User: The target is a pectinesterase inhibitor domain-containing protein from Solanales.

Target sequence: MALSYKFLLVSLLSISFTLTNVRADLISDVCSKALKPAICLSALRGDSRSKGANLQGLATISIDLSLKNMQSAHDLVNTLLKQATDPKLKTRYSSCLENYNDGIDELRGLPALLKSGDYSGLNIHASAALDDPSTCDDNFSGPPAEAPQLKAASDKVQGLIGIILVISNLLK

Starting minibinder: NAEELRERILEVLRDIYAKRGGFVYVTLEVIREKLAERGVDPSGFSPEEFFKIVKQALHLFYEELKAAS

Backbone model:
Amino acid sequence: MALSYKFLLVSLLSISFTLTNVRADLISDVCSKALKPAICLSALRGDSRSKGANLQGLATISIDLSLKNMQSAHDLVNTLLKQATDPKLKTRYSSCLENYNDGIDELRGLPALLKSGDYSGLNIHASAALDDPSTCDDNFSGPPAEAPQLKAASDKVQGLIGIILVISNLLK
Amino acid sequence: NAEELRERILEVLRDIYAKRGGFVYVTLEVIREKLAERGVDPSGFSPEEFFKIVKQALHLFYEELKAAS
């Protein structure tokens, strides 16, 4: 009787731990497929809305975080453009501003694609949005260099958009 | 020329999509690598010109998927 009770308690704790791990495994499963797993884990596990979320919920969160970070990066570019005195920097940051504006427009269209179940459209338009900060970065293939804080913002937003790409393939 | 490059990029997109069932992190760098494997050199285009051509190819590919469904 005492050993049976102890084994029952251990079994119940093991079952609870296993169920908790299964629920957390959706985020781990998604992020294991991302090229930037650390950004994916930090973003999704750091967002309280991810608790108990299904793939649709994680996609919604990922779109929201991507849009917020794209807007923040856009605002940084605008600041860098206003501060720039070098004509090459002015041209490069002006081009980047167009990239980030285009990326914001692409990301704003994604919620409707997700809602309507157009997962191919979600995938392809998220791919286009991913390429906007990348194109900005490519404009700095020689001196003067891109501001390190913009490069970091670009890497983060590309990582966040990558989550949308993973989930769009899982949703089919 | 731009039209020829767009067709080669569309072929790259079809191949990637078929092998993976989607674009699971396809960057401009990956597209350049796949073009190089096919002997296609896009270096005559600026980053902005190349991106515009890639974006056109992405939209054409999306229309292909819609027409096939």

All structures and outcomes here are computed predictions, not lab measurements.

The first trial is Y17->T, in binder helix 1, where Y17 hydrogen-bonds to target S120. What happens?

Model: The predicted effect is neutral. T17 makes no lasting target contact, suggesting the S120 bond contributes little. The start remains the working design.

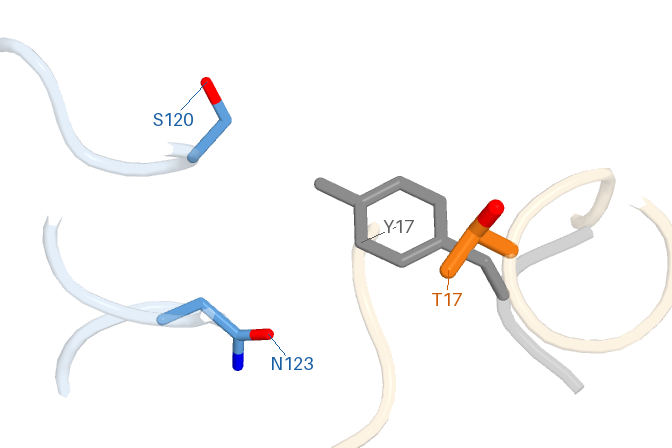
Y17->T beside target S120 and N123, with the old side chain gray, the new orange and target residues blue. In every panel, a dashed line is a polar contact in that particular model; only those that persist from model to model count as bonds in the text.

User: What about L28->F with Y62->F? In helix 2, L28 rests against target D131 and T135. In helix 3, Y62 hydrogen-bonds to target D118 and touches G121 and I124.

Model: The pair scores far below the working design, with no reliable placement on the target. Extra bulk at 28 or the missing hydroxyl at 62 could be responsible.

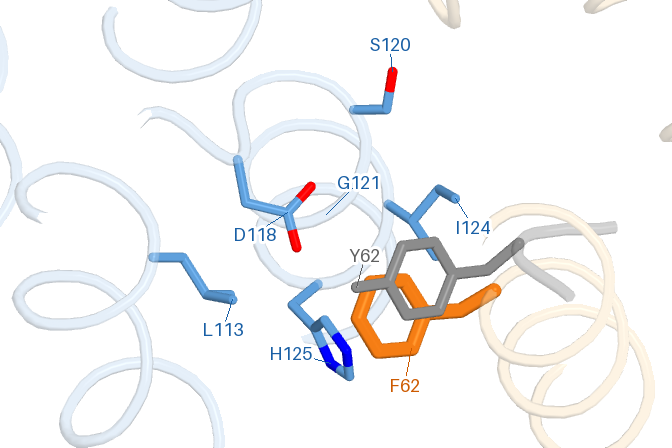
Y62->F among target L113, D118, S120, G121, I124 and H125.

User: And Y62->F with F23->L? Loop residue F23 lies against target N123 and I124, its backbone hydrogen-bonding to N123.

Model: The predicted effect is strongly negative, again without a dependable pose. Suspicion falls on the shared Y62->F, but neither trial isolates it.

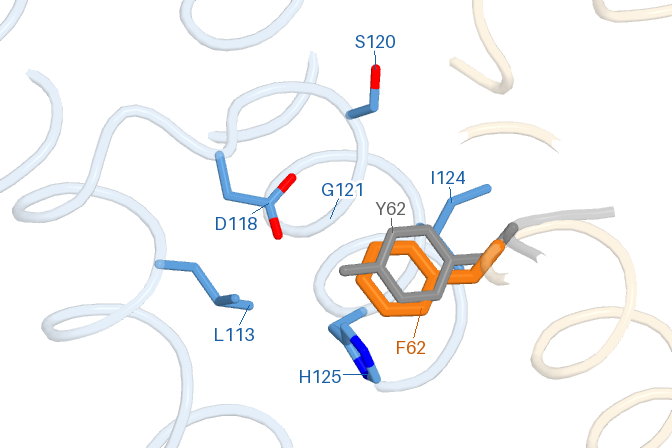
Y62->F near target D118, G121, I124 and H125.

User: Next is Y17->S with K55->N. Y17 bonds to target S120, while K55, in helix 3, forms salt bridges with target D102 and E106.

Model: This scores far below the working design, and its placement is uncertain. Since position 17 tolerates threonine, the lost positive charge is the likelier cause.

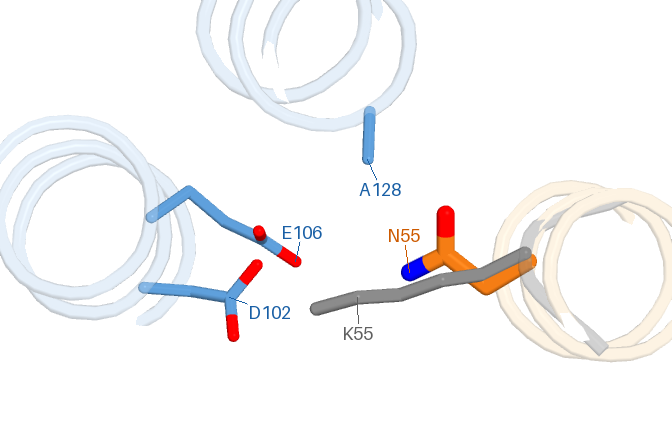
K55->N laid onto the earlier design's pose, near target D102, E106 and A128.

User: How does L28->Q fare, replacing the leucine against target D131 and T135?

Model: Its predicted effect is negative. Q28 hydrogen-bonds to target T135, but a polar amide apparently cannot make up for leucine's nonpolar packing.

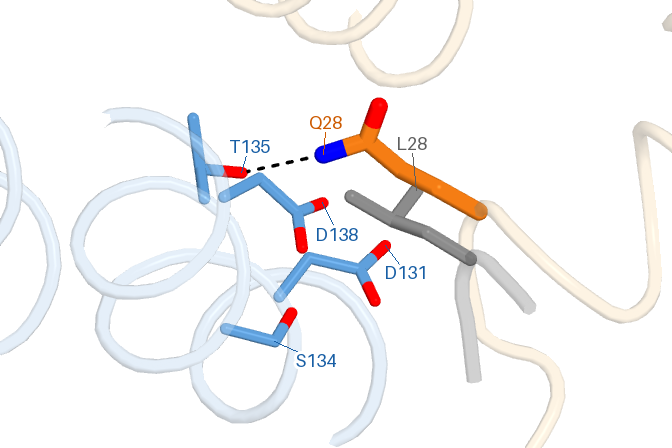
L28->Q beside target D131, S134, T135 and D138.

User: What of V24->K? This loop valine only grazes target K33, L35, V166 and N169.

Model: It scores below the working design. K24 brushes target L165 and N169. Binder F23 gains a backbone bond to target N169 but stops packing against N123, and binder P47 leaves target D138. A long, charged side chain may suit this partly hydrophobic patch poorly.

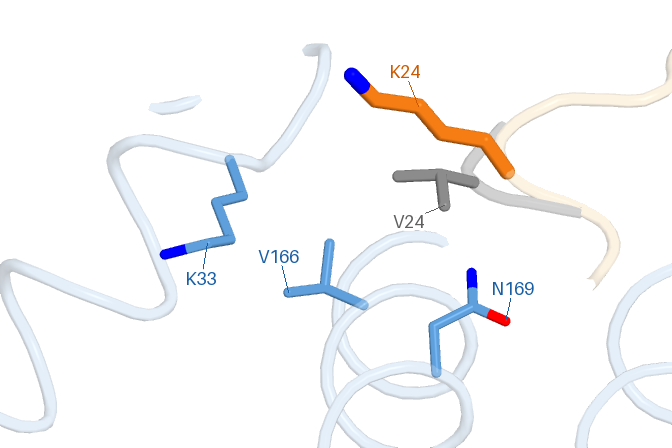
V24->K near target K33, V166 and N169.

User: Now K55->Y with L65->F, both in helix 3? K55 pairs with target D102 and E106, and L65 skims target S120 and I124.

Model: Together they score far below the working design. Y55 hydrogen-bonds to target E106 and D132, and F65 meets target S120, while binder P47 and L58 lose packing. The new contacts may not repay the lost salt bridges, though either change could contribute.

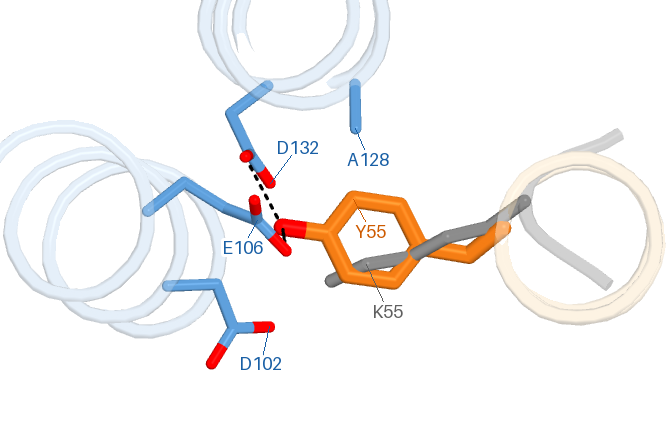
K55->Y among target D102, E106, A128 and D132.

User: And K55->E alone, at that same contact with target D102 and E106?

Model: The predicted effect is strongly negative, and no trustworthy pose emerges. This acidic patch probably repels glutamate, whereas it attracts lysine.

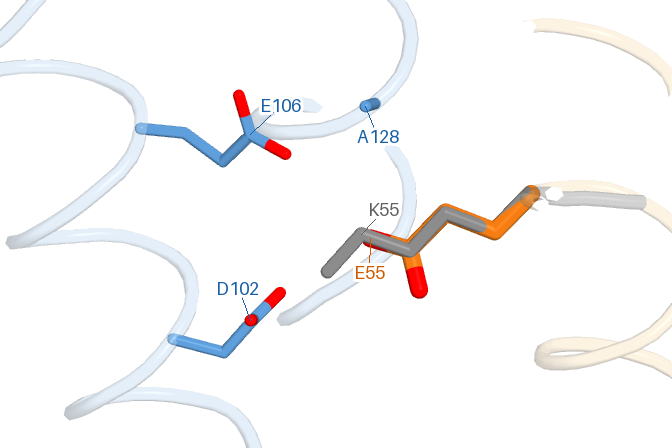
K55->E laid onto the earlier design's pose, beside target D102, E106 and A128.

User: What does Y17->W do, replacing the tyrosine bonded to target S120?

Model: The predicted effect is positive, and this becomes the working design. W17 packs against target S120 and I124, its larger ring probably burying more surface. Binder F23, Y25 and H59 gain hydrogen bonds to target N169, the L35 backbone and E106, respectively. Binder K55 gives up target E106 and now pairs with D132.

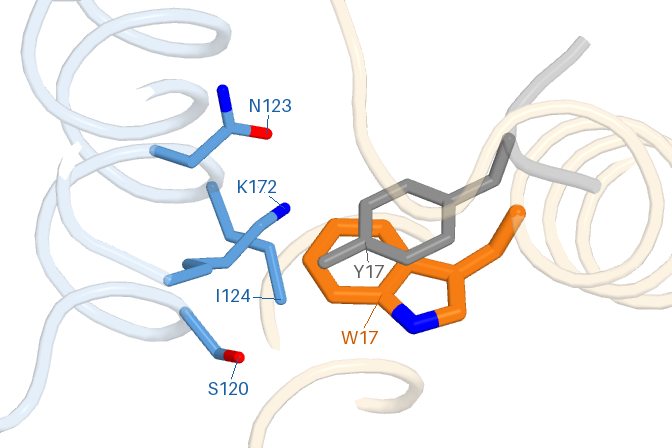
Y17->W beside target S120, N123, I124 and K172.

User: Next comes F23->Y with K55->N. F23 touches target I124 and makes backbone bonds to N123 and N169, while K55 bridges to target D132.

Model: The variant scores far below the working design. Y23 bonds to target N123 but leaves I124, and N55 only brushes target A128 and D131. Losing the salt bridge is a plausible cause, though the added hydroxyl at 23 may also matter.

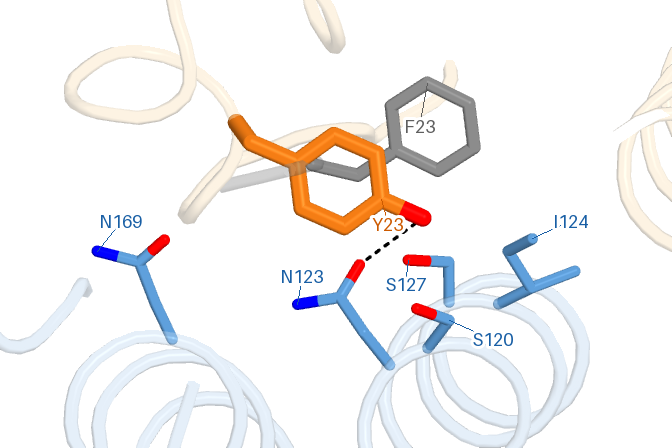
F23->Y among target S120, N123, I124, S127 and N169.

User: How about Y62->M? Y62 now contacts target G121, I124 and H125, besides bonding to D118.

Model: A large negative effect is predicted. M62 retains target I124 and H125 but loses D118 and G121, and binder E48, H59 and F61 each lose a contact. Tyrosine's ring and hydroxyl together seem to anchor helix 3 as flexible methionine cannot.

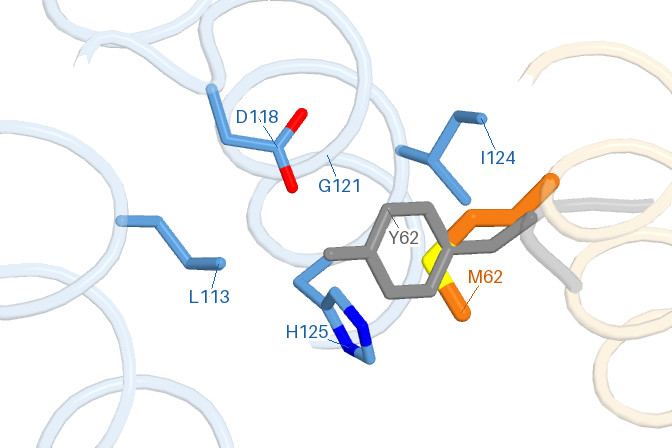
Y62->M near target L113, D118, G121, I124 and H125.

User: And K55->Y with H59->R? In helix 3, K55 pairs with target D132 and H59 hydrogen-bonds to target E106.

Model: This scores far below the working design. Y55 bonds to target E106 and touches A128, while R59 finds no stable partner. Both changes may contribute, and a positive charge at 59 does not appear to replace the one at 55.

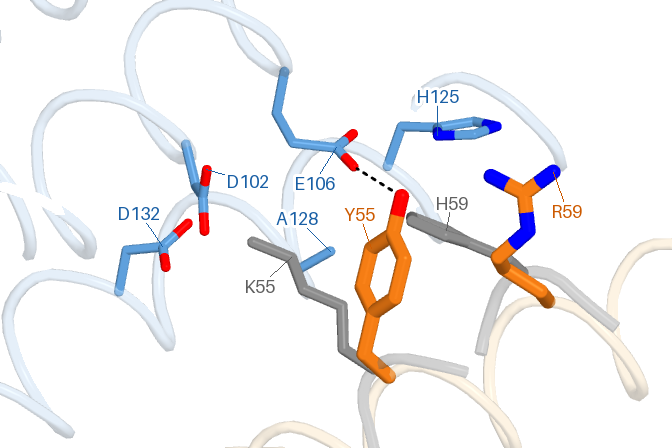
K55->Y and H59->R near target D102, E106, H125, A128 and D132.

User: What follows from W17->S, where tryptophan covers target S120 and I124?

Model: The predicted effect is negative. S17 has no persistent contact, and the nearby loop shifts: binder G21 and F23 lose backbone bonds to target K172 and N123. Tryptophan likely supplies packing that serine, threonine and tyrosine do not match.

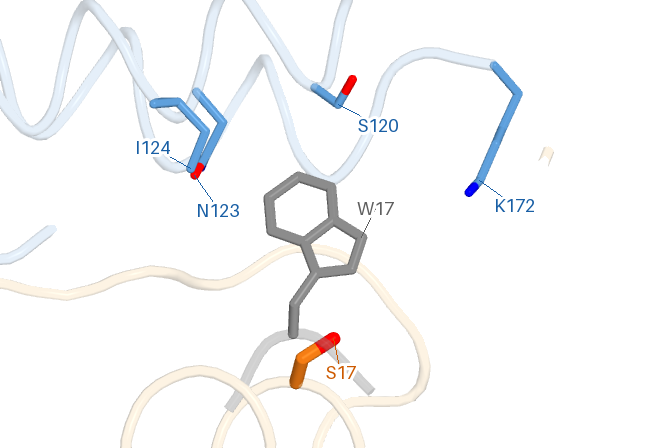
W17->S beside target S120, N123, I124 and K172.

User: Consider Y25->I with F51->Y. Loop residue Y25 bonds to the backbone of target A34 and L35. F51, in helix 3, lies across target D131, D132 and T135.

Model: The pair scores about level with the working design and is not kept. I25 touches target L35 without those bonds, while Y51 keeps its packing and adds hydrogen bonds to target D102 and D132. Gains and losses may cancel, or both changes may matter little.

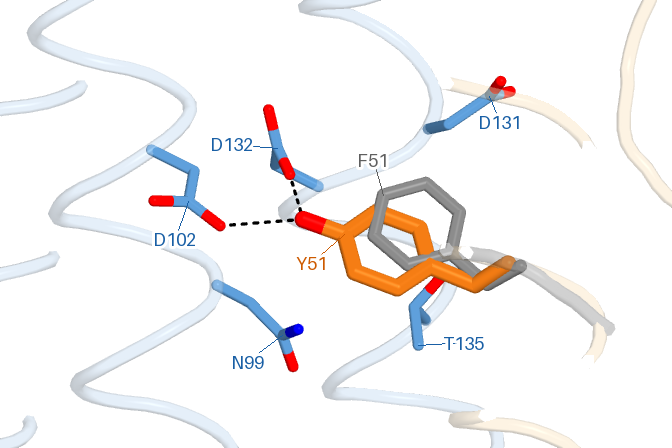
F51->Y among target N99, D102, D131, D132 and T135.

User: What about E48->Q, in helix 3? E48 hydrogen-bonds to target S95 and touches T135.

Model: It scores above the working design and is carried forward. Q48 rests against target S95 and T135 and hydrogen-bonds to N99 and N139. A neutral amide both donates and accepts hydrogen bonds, and probably avoids repulsion from this acidic face.

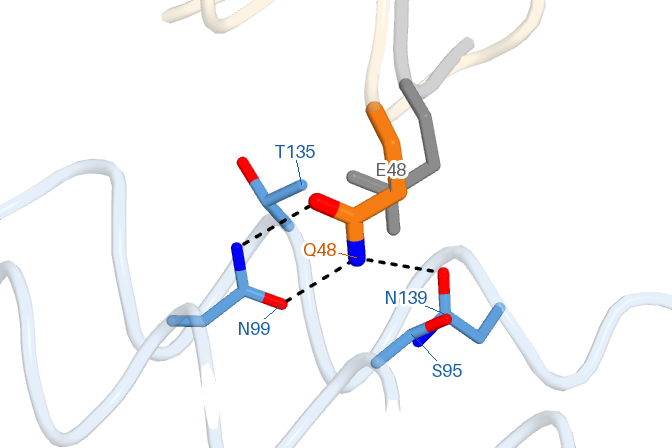
E48->Q beside target S95, N99, T135 and N139.

User: And G22->S with Y25->N, in the loop? G22 grazes target N123, N169 and K172. Y25 now bonds to the backbone of target K33 and L35 and packs against A34 and L35.

Model: The predicted effect is positive, so both join the working design. S22 sits against target N169, and N25 keeps the packing and backbone bond with target L35. Binder W17, F23 and V24 gain packing against target N123, S127 and L165, respectively, though F23 loses its bond to target N169. The loop may settle more snugly, but neither change can take sole credit.

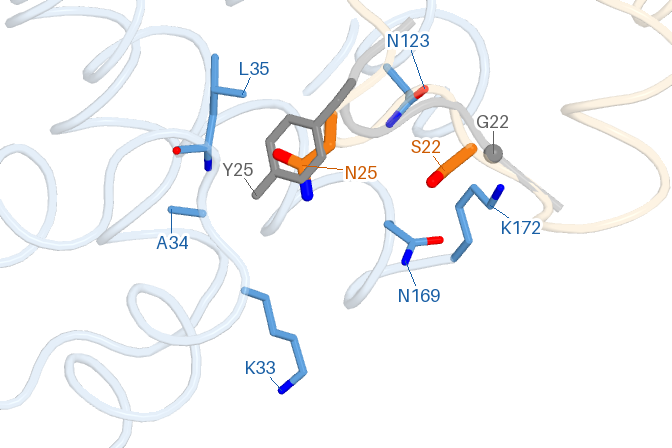
Y25->N and G22->S near target K33, A34, L35, N123, N169 and K172.

User: How does S46->T fare? This loop serine has no consistent target contact.

Model: The prediction is essentially unchanged, probably because T46 also finds no target partner. The working design keeps serine.

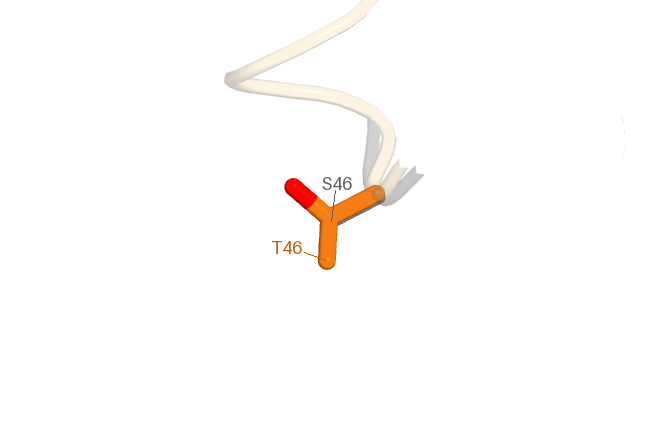
S46->T, with no target residue close enough to draw.

User: Which design is best overall, and what does this target want?

Model: The design carrying Y17->W, G22->S, Y25->N and E48->Q scores far above the start, with a confidently predicted interface.

Its sequence: NAEELRERILEVLRDIWAKRGSFVNVTLEVIREKLAERGVDPSGFSPQEFFKIVKQALHLFYEELKAAS

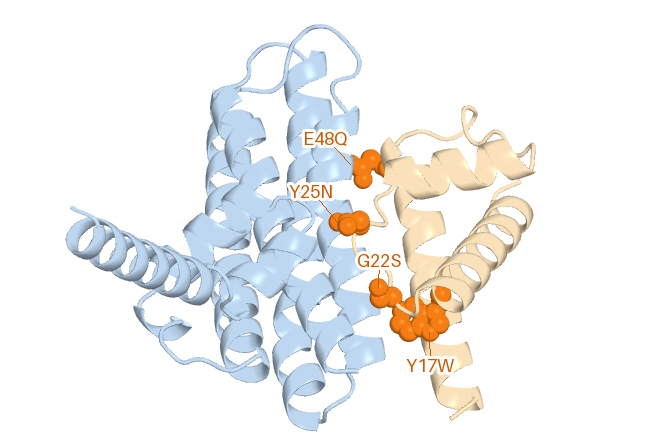
The final complex, with the target pale blue, the binder pale orange and side chains differing from the start as orange spheres.

The predictions favor hydrophobic packing around target I124, supplied by binder W17, F23, L58, F61 and Y62, with Y62 also bonding to target D118. Facing the target's acidic D102, E106 and D132, they favor lysine at 55, with neutral glutamine at 48 reaching target N99 and N139. Leucine at 28 and an aromatic ring at 51 suit the surface around target D131. In the binder loop, they favor valine at 24 and the combination of S22 and N25.

They disfavor methionine at 62, glutamine at 28, lysine at 24 and trading W17 for serine. Every variant replacing K55 or Y62 scores far below its working design, although most of those also carry a second change.